# Fitting a nanobody to a nucleotidyltransferase domain

A surface that mixes exposed leucines and a tryptophan with charged side chains poses a double problem. A binder must cover the nonpolar groups while giving nearby charges either a partner or access to water. Here that surface belongs to a nucleotidyltransferase domain-containing protein from a Planctomycetota bacterium, and the binder is a nanobody. Every structure and binding outcome below comes from computation, not experiment.

Target sequence: MNERSLRAIARKYRLDAVVLFGSRARGDAKPGSDFDVCVSAPRLRGNEAELAGDLIETLGEDVDLCLLERIGPSLLLSVALEGKLLWGRRDRFDRMRLSALRQWQDSRKYVEAVSAYLDRNAG

Starting nanobody: QVQLVESGGGLVQPGGSLRLSCAASGFTISSRAVSWVRQAPGEGFEWVSSIFPDGTVLDGDSAKGRFTTSRDDAKNTLYLQMSNLQPEDTGVYYCATASYSKRRGPKFSWGQGTQVTVSS

Computed backbone of the complex, before any changes:
Amino acid sequence: MNERSLRAIARKYRLDAVVLFGSRARGDAKPGSDFDVCVSAPRLRGNEAELAGDLIETLGEDVDLCLLERIGPSLLLSVALEGKLLWGRRDRFDRMRLSALRQWQDSRKYVEAVSAYLDRNAG
Amino acid sequence: QVQLVESGGGLVQPGGSLRLSCAASGFTISSRAVSWVRQAPGEGFEWVSSIFPDGTVLDGDSAKGRFTTSRDDAKNTLYLQMSNLQPEDTGVYYCATASYSKRRGPKFSWGQGTQVTVSS
């Protein structure tokens, strides 16, 4: 991973963070697997395709890009739990992790109801 | 198959200490974030703490200053050292982890829980 290239991309798009998650972050990716990348990009103005292209050039494989500002609670929790901070401030990343864990706590009753339903209807 | 088994709960007096364990199998404990959560009688779940692969520990409000979260990578085990326990700490304590897959989305795994009762 070329840190200089990530820093240039982060400045170009005014990113607050770049977070790798999924199989590449876990270390169980197969060769040629996509990179799952979530960015904090509050100032991005319609440039998502260009950003993804720049990330592909830097990473060497296809990129599945999401924005921290737009993803739902389940994906946010996964990014918080599995994510590896590639660029950005550690303290802001840890605050995002804390926020995601607190949101998960608030939704735990819903998850239990869904899990109980699936258990009753599983073979 | 991911499995989590909690132990170490019991009955203690106010001010006492307990050490909870969470034995993990089916994954390496240092490869994912693993969390302690608890449920008091008649209440919802409360996040207690999480330890991340990089060793960072984040504590919920109930854990700050009283509980210490750690893991032993050789034993594939998560620990919660609790001190100065009070009646409001009574509840079932669970360890939990999650993984994300594009095909299936997030998958959560919980243990069966271990009961902690703080009473005189």

Numbering is sequential along each chain, with no antibody scheme applied. Each candidate is made from the running best, initially the starting nanobody, and compared with it.

## The CDR loops around target Leu81 and Glu82

Candidate 1 combines F52L, T56N and S99T. Binder Phe52, in CDR2, rests against target Leu81 and Arg97. Binder Thr56 grazes target Asp94 and Arg97, and Ser99 in CDR3 grazes target Glu82. Predicted affinity decreases. No reliable bound structure emerges, so a need for the aromatic ring at position 52 is only a possibility.

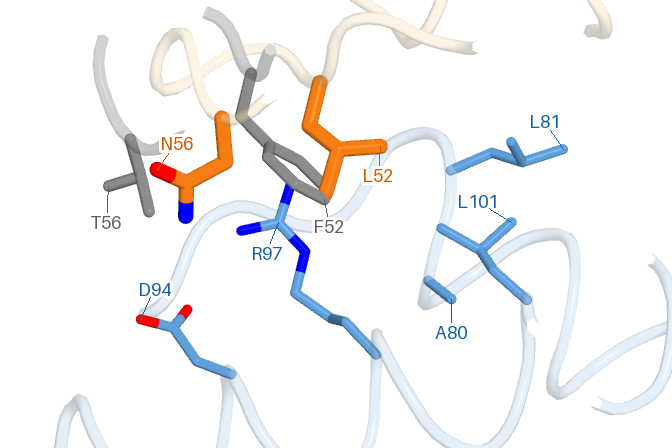
F52L and T56N near target Leu81, Asp94 and Arg97, with old side chains gray, new ones orange and target residues blue. The close-ups each come from a single predicted structure, whose polar contacts are dashed; the text goes by what most predictions agree on, which may be fewer bonds.

Candidate 2 pairs S35Y with Y100R. Ser35 in CDR1 just reaches target Leu101. Tyr100 in CDR3 lies against target Phe21, Leu75 and Ser78, with backbone hydrogen bonds to target Arg26 and Glu82. The pair lowers predicted affinity and leaves the binding geometry uncertain. Arginine plausibly suits this partly nonpolar patch less well than tyrosine.

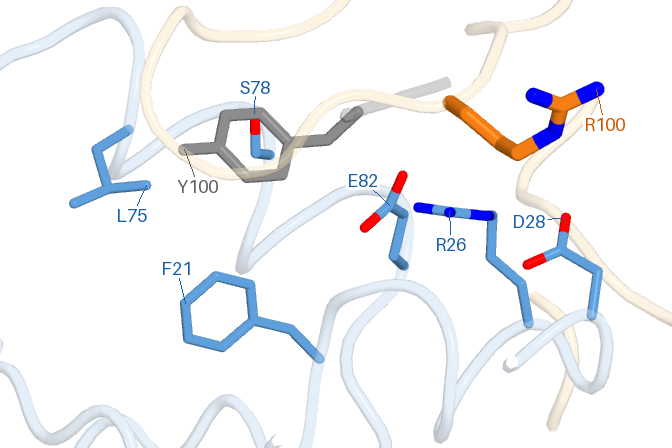
Y100R among target Phe21, Arg26, Leu75 and Ser78.

Candidate 3 carries S35W, F52E and D54Q. It alters the lightly engaged binder Ser35, the Phe52 ring on target Leu81, and binder Asp54, which forms salt bridges with target Arg90 and Arg97. Predicted affinity falls. The new contacts cannot be assigned, but glutamate is a poor mimic of a nonpolar ring, and neutral glutamine cannot form salt bridges.

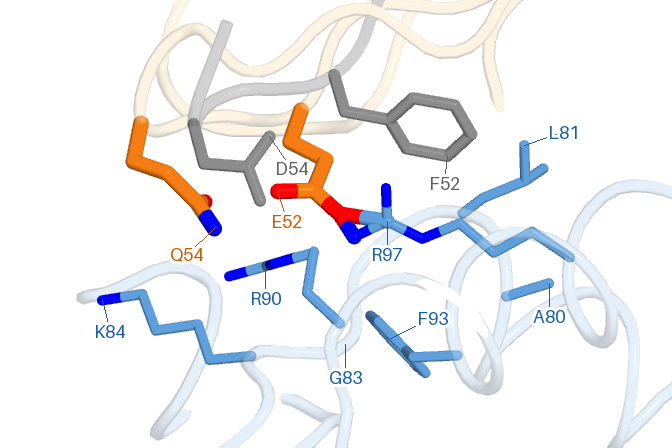
F52E and D54Q beside target Leu81, Arg90 and Arg97.

In candidate 4, S35W accompanies F52V and Y100E, replacing the small serine and the rings that meet target Leu81 and Phe21. The result is a decrease in predicted affinity, without a dependable model of the complex. Lost aromatic packing or crowding by tryptophan could be responsible.

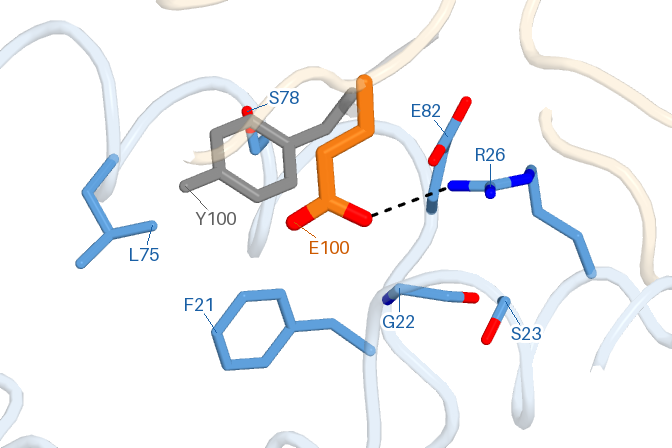
Y100E near target Phe21, Leu75 and Glu82.

## CDR2 and the helix bearing target Arg97

Candidate 5 introduces D54G and L58A. Binder Asp54 pairs with target Arg90 and Arg97, while binder Leu58 leans on target Arg97 and Leu98. Predicted affinity decreases. The nanobody's placement is unresolved, though shortening these side chains probably sacrifices both charge pairing and buried surface.

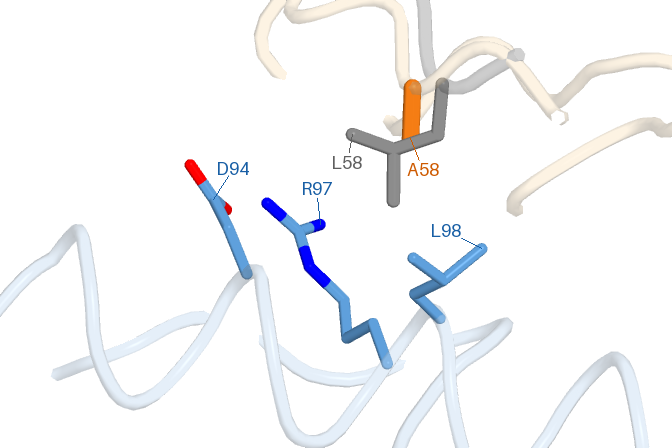
L58A opposite target Asp94, Arg97 and Leu98.

Candidate 6 applies D54W to the same salt-bridging aspartate and S99Y to the serine that skims target Glu82. Together they reduce predicted affinity, and no trustworthy contacts are available. Losing the negative charge may matter, as may the bulk of either ring.

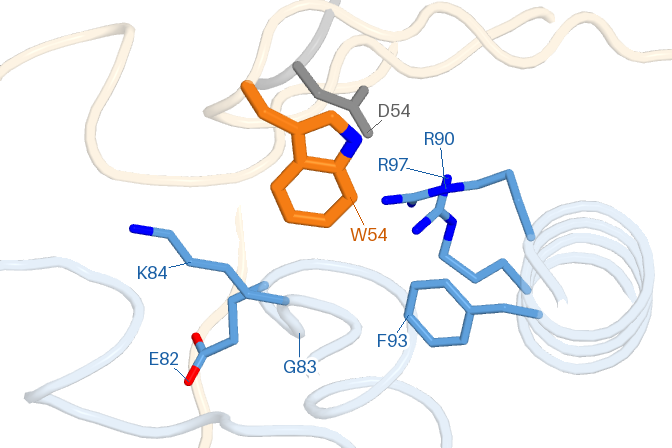
D54W near target Lys84, Arg90 and Arg97.

## CDR3, the acidic patch and target Leu81

Candidate 7 joins F52L to K102R. Binder Phe52 covers target Leu81 and Arg97, and binder Lys102 forms salt bridges with target Asp34 and Asp64. Predicted affinity drops, and the bound arrangement is uncertain. Since arginine preserves the charge, the missing ring is the likelier cause, although neither replacement is tested alone.

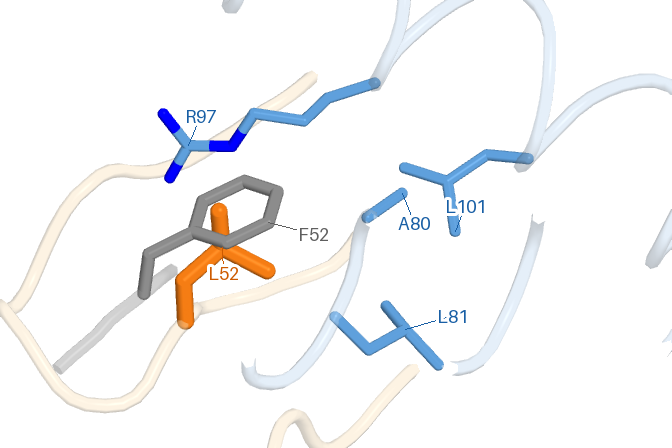
F52L with target Ala80, Leu81, Arg97 and Leu101.

Candidate 8 changes the same ring and salt-bridging lysine through F52L and K102Q. Again predicted affinity decreases, with no convincing complex. Because F52L is shared, these two candidates say little about the value of charge at position 102.

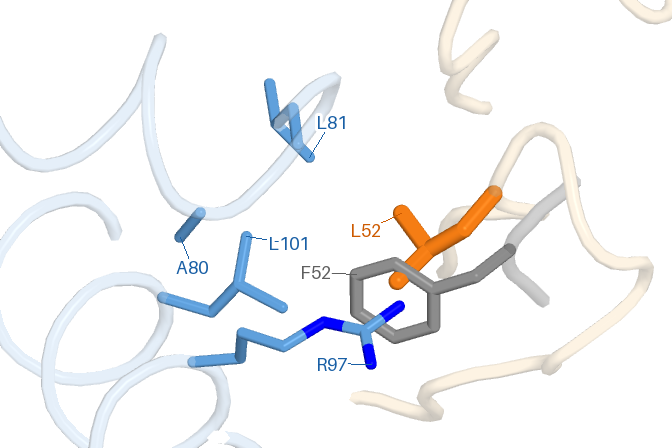
F52L facing target Leu81 and Arg97.

Candidate 9 consists of K102Y, at the lysine facing the target aspartates, and P106H, at a proline resting on target Ser74. Predicted affinity declines. The geometry is too doubtful to separate the lost charge from a possible change in loop shape.

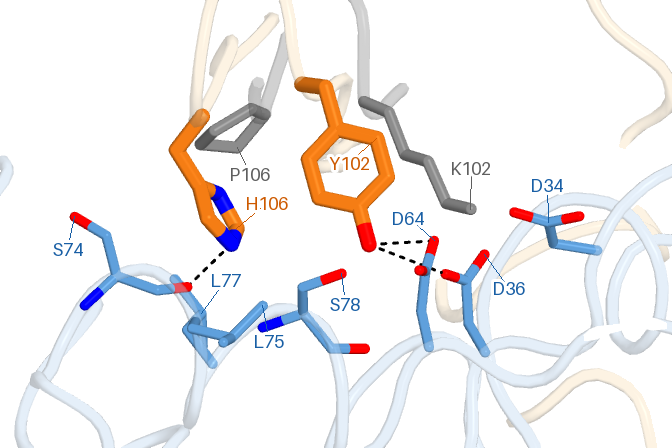
K102Y and P106H near target Asp34, Asp64 and Ser74.

Candidate 10 combines A98L with K102R. Binder Ala98 only brushes target Leu81 and Glu82, while binder Lys102 bridges target Asp34 and Asp64. Predicted affinity increases greatly, and both replacements enter the running best.

Binder Leu98 now nestles against target Ser78, Leu81 and Glu82, whereas Arg102 keeps only the salt bridge to target Asp64. Elsewhere, binder Ser35 and Trp47 gain contact with target Trp104, but Trp47 lets go of target Gln105, and binder Asp54 loses its bridge to target Arg97. Leucine probably fills space that alanine leaves empty, though its contribution is not isolated.

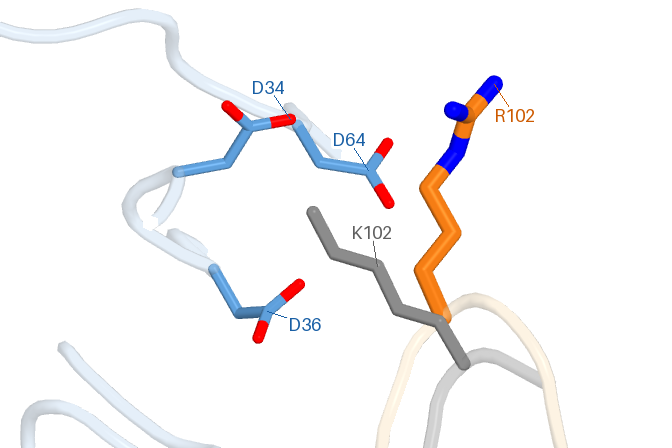
K102R beside target Asp34, Asp36 and Asp64.

## The region around target Arg26

Candidate 11 carries S35T, Y100L and P106Q. Binder Ser35 now meets target Trp104, binder Tyr100 spans target Phe21, Gly22, Asp36, Leu75 and Ser78, and binder Pro106 lightly touches target Ser74 and Ser78. A large decrease in predicted affinity follows, with no reliable placement. Leucine, like arginine and glutamate earlier, may fail to reproduce tyrosine's broad, flat contact.

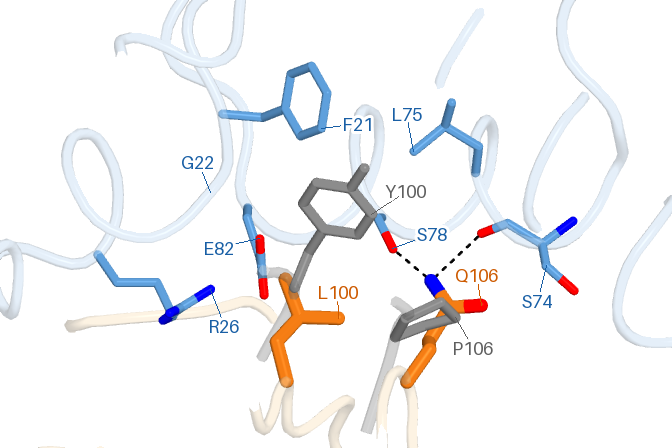
Y100L and P106Q near target Phe21, Ser74, Leu75 and Ser78.

Candidate 12 pairs T56L with S99E. Binder Thr56 has no persistent partner, and binder Ser99 sits against target Arg26. Predicted affinity increases, making this the running best. Glu99 retains that contact and adds a salt bridge to the arginine, while Leu56 merely grazes target Asp94 and Arg97. The new charge pair likely outweighs both repulsion from nearby target Asp28 and the lost contact between binder Tyr100 and target Gly22.

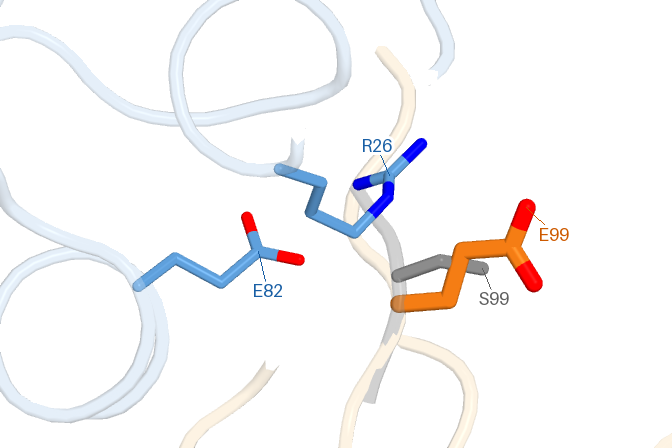
S99E with target Arg26 and Glu82.

Candidate 13 introduces R32Y, S35T and F52L. Binder Arg32 bridges to target Asp28 and lies against target Arg26 despite their like charges. Binder Ser35 contacts target Trp104, and binder Phe52 covers target Leu81 and Arg97. Predicted affinity falls sharply. With the complex unresolved, the lost salt bridge, the lost ring and threonine's added methyl group all remain possible causes.

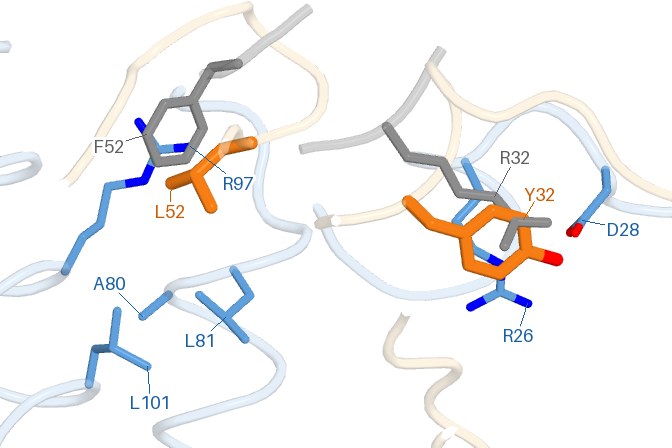
R32Y and F52L near target Arg26, Asp28, Leu81 and Arg97.

## The target segment from Ser74 to Lys84

Candidate 14 combines S31N, P53H and P106S. Binder Ser31 skims target Arg26, binder Pro53 lacks a steady contact, and binder Pro106 brushes target Ser74 and Ser78. Predicted affinity rises, and all three replacements are carried forward.

His53 hydrogen bonds to the backbone of target Gly83 and rests on target Lys84. Ser106 hydrogen bonds to target Ser74, including its backbone, and to target Ser78, while Asn31 hardly engages target Ala25 and Arg26. Binder Ala33 and Trp47 gain backbone hydrogen bonds with target Leu81 and Gln105, respectively. Binder Phe45 reaches target Glu112, and binder Ser35 leaves target Trp104. Proline cannot donate hydrogen bonds, so the new donors plausibly explain the gain.

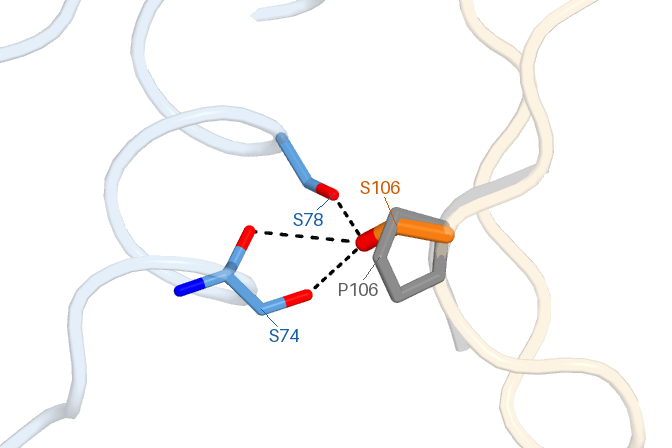
P106S beside target Ser74 and Ser78.

Candidate 15 carries S35D, L56R and L98K. Binder Ser35 now has no stable partner, binder Leu56 lies on target Asp94, and binder Leu98 contacts target Leu77, Ser78, Leu81 and Glu82. Predicted affinity decreases steeply.

Lys98 hydrogen bonds to target Ser78 and the Ser74 backbone but lies against target Leu77 and Leu81, and Asp35 grazes that same Leu81. Arg56 bridges to target Asp94 while approaching the positive target Arg90 and Arg97. Binder Asn31 gains a hold on target Arg26, but binder Phe45, Trp47 and Phe52 each lose some packing. Repulsion and the burial of charge beside leucines probably cost more than the new bonds return.

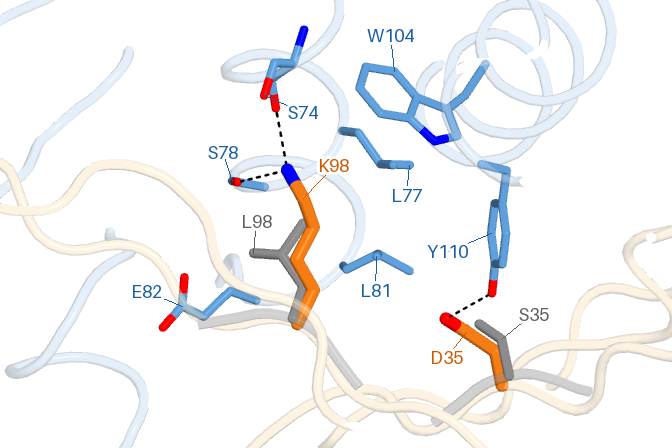
L98K and S35D among target Ser74, Leu77, Ser78, Leu81 and Trp104.

## The whole interface

Candidate 14 is the overall best, with far higher predicted affinity than the start. It contains S31N, P53H, T56L, A98L, S99E, K102R and P106S.

Final nanobody: QVQLVESGGGLVQPGGSLRLSCAASGFTISNRAVSWVRQAPGEGFEWVSSIFHDGLVLDGDSAKGRFTTSRDDAKNTLYLQMSNLQPEDTGVYYCATLEYSRRRGSKFSWGQGTQVTVSS

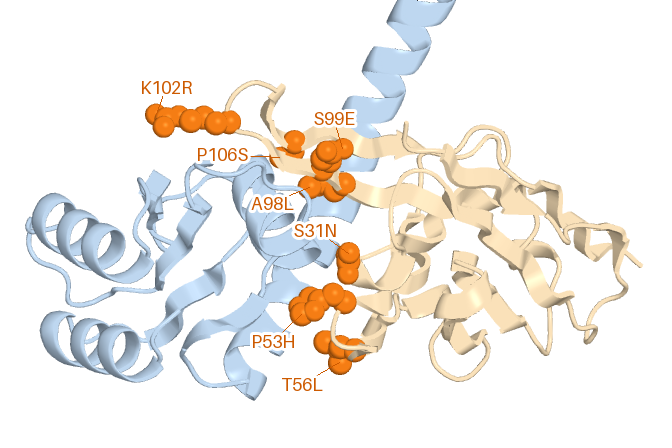
The final complex, with the target pale blue, the binder pale orange and side chains that differ from the start as orange spheres.

The predictions favor a nonpolar core, with binder Phe52, Leu98 and Phe108 around target Leu81, binder Tyr100 on target Phe21 and Leu75, and binder Trp47 and Leu58 along the helix bearing target Leu101.

Around that core they favor complementary charges: binder Arg32 for target Asp28, Asp54 for target Arg90 and Arg97, Glu99 for target Arg26, and Arg102 for target Asp64. Hydrogen bond donors suit binder positions 53 and 106, although context matters at 106, where serine accompanies a gain and the larger histidine and glutamine accompany losses.

The predictions disfavor candidates that replace binder Phe52, Asp54 or Tyr100, enlarge Ser35, or put lysine at position 98. Every candidate changes several residues, so these preferences are inferences from combinations.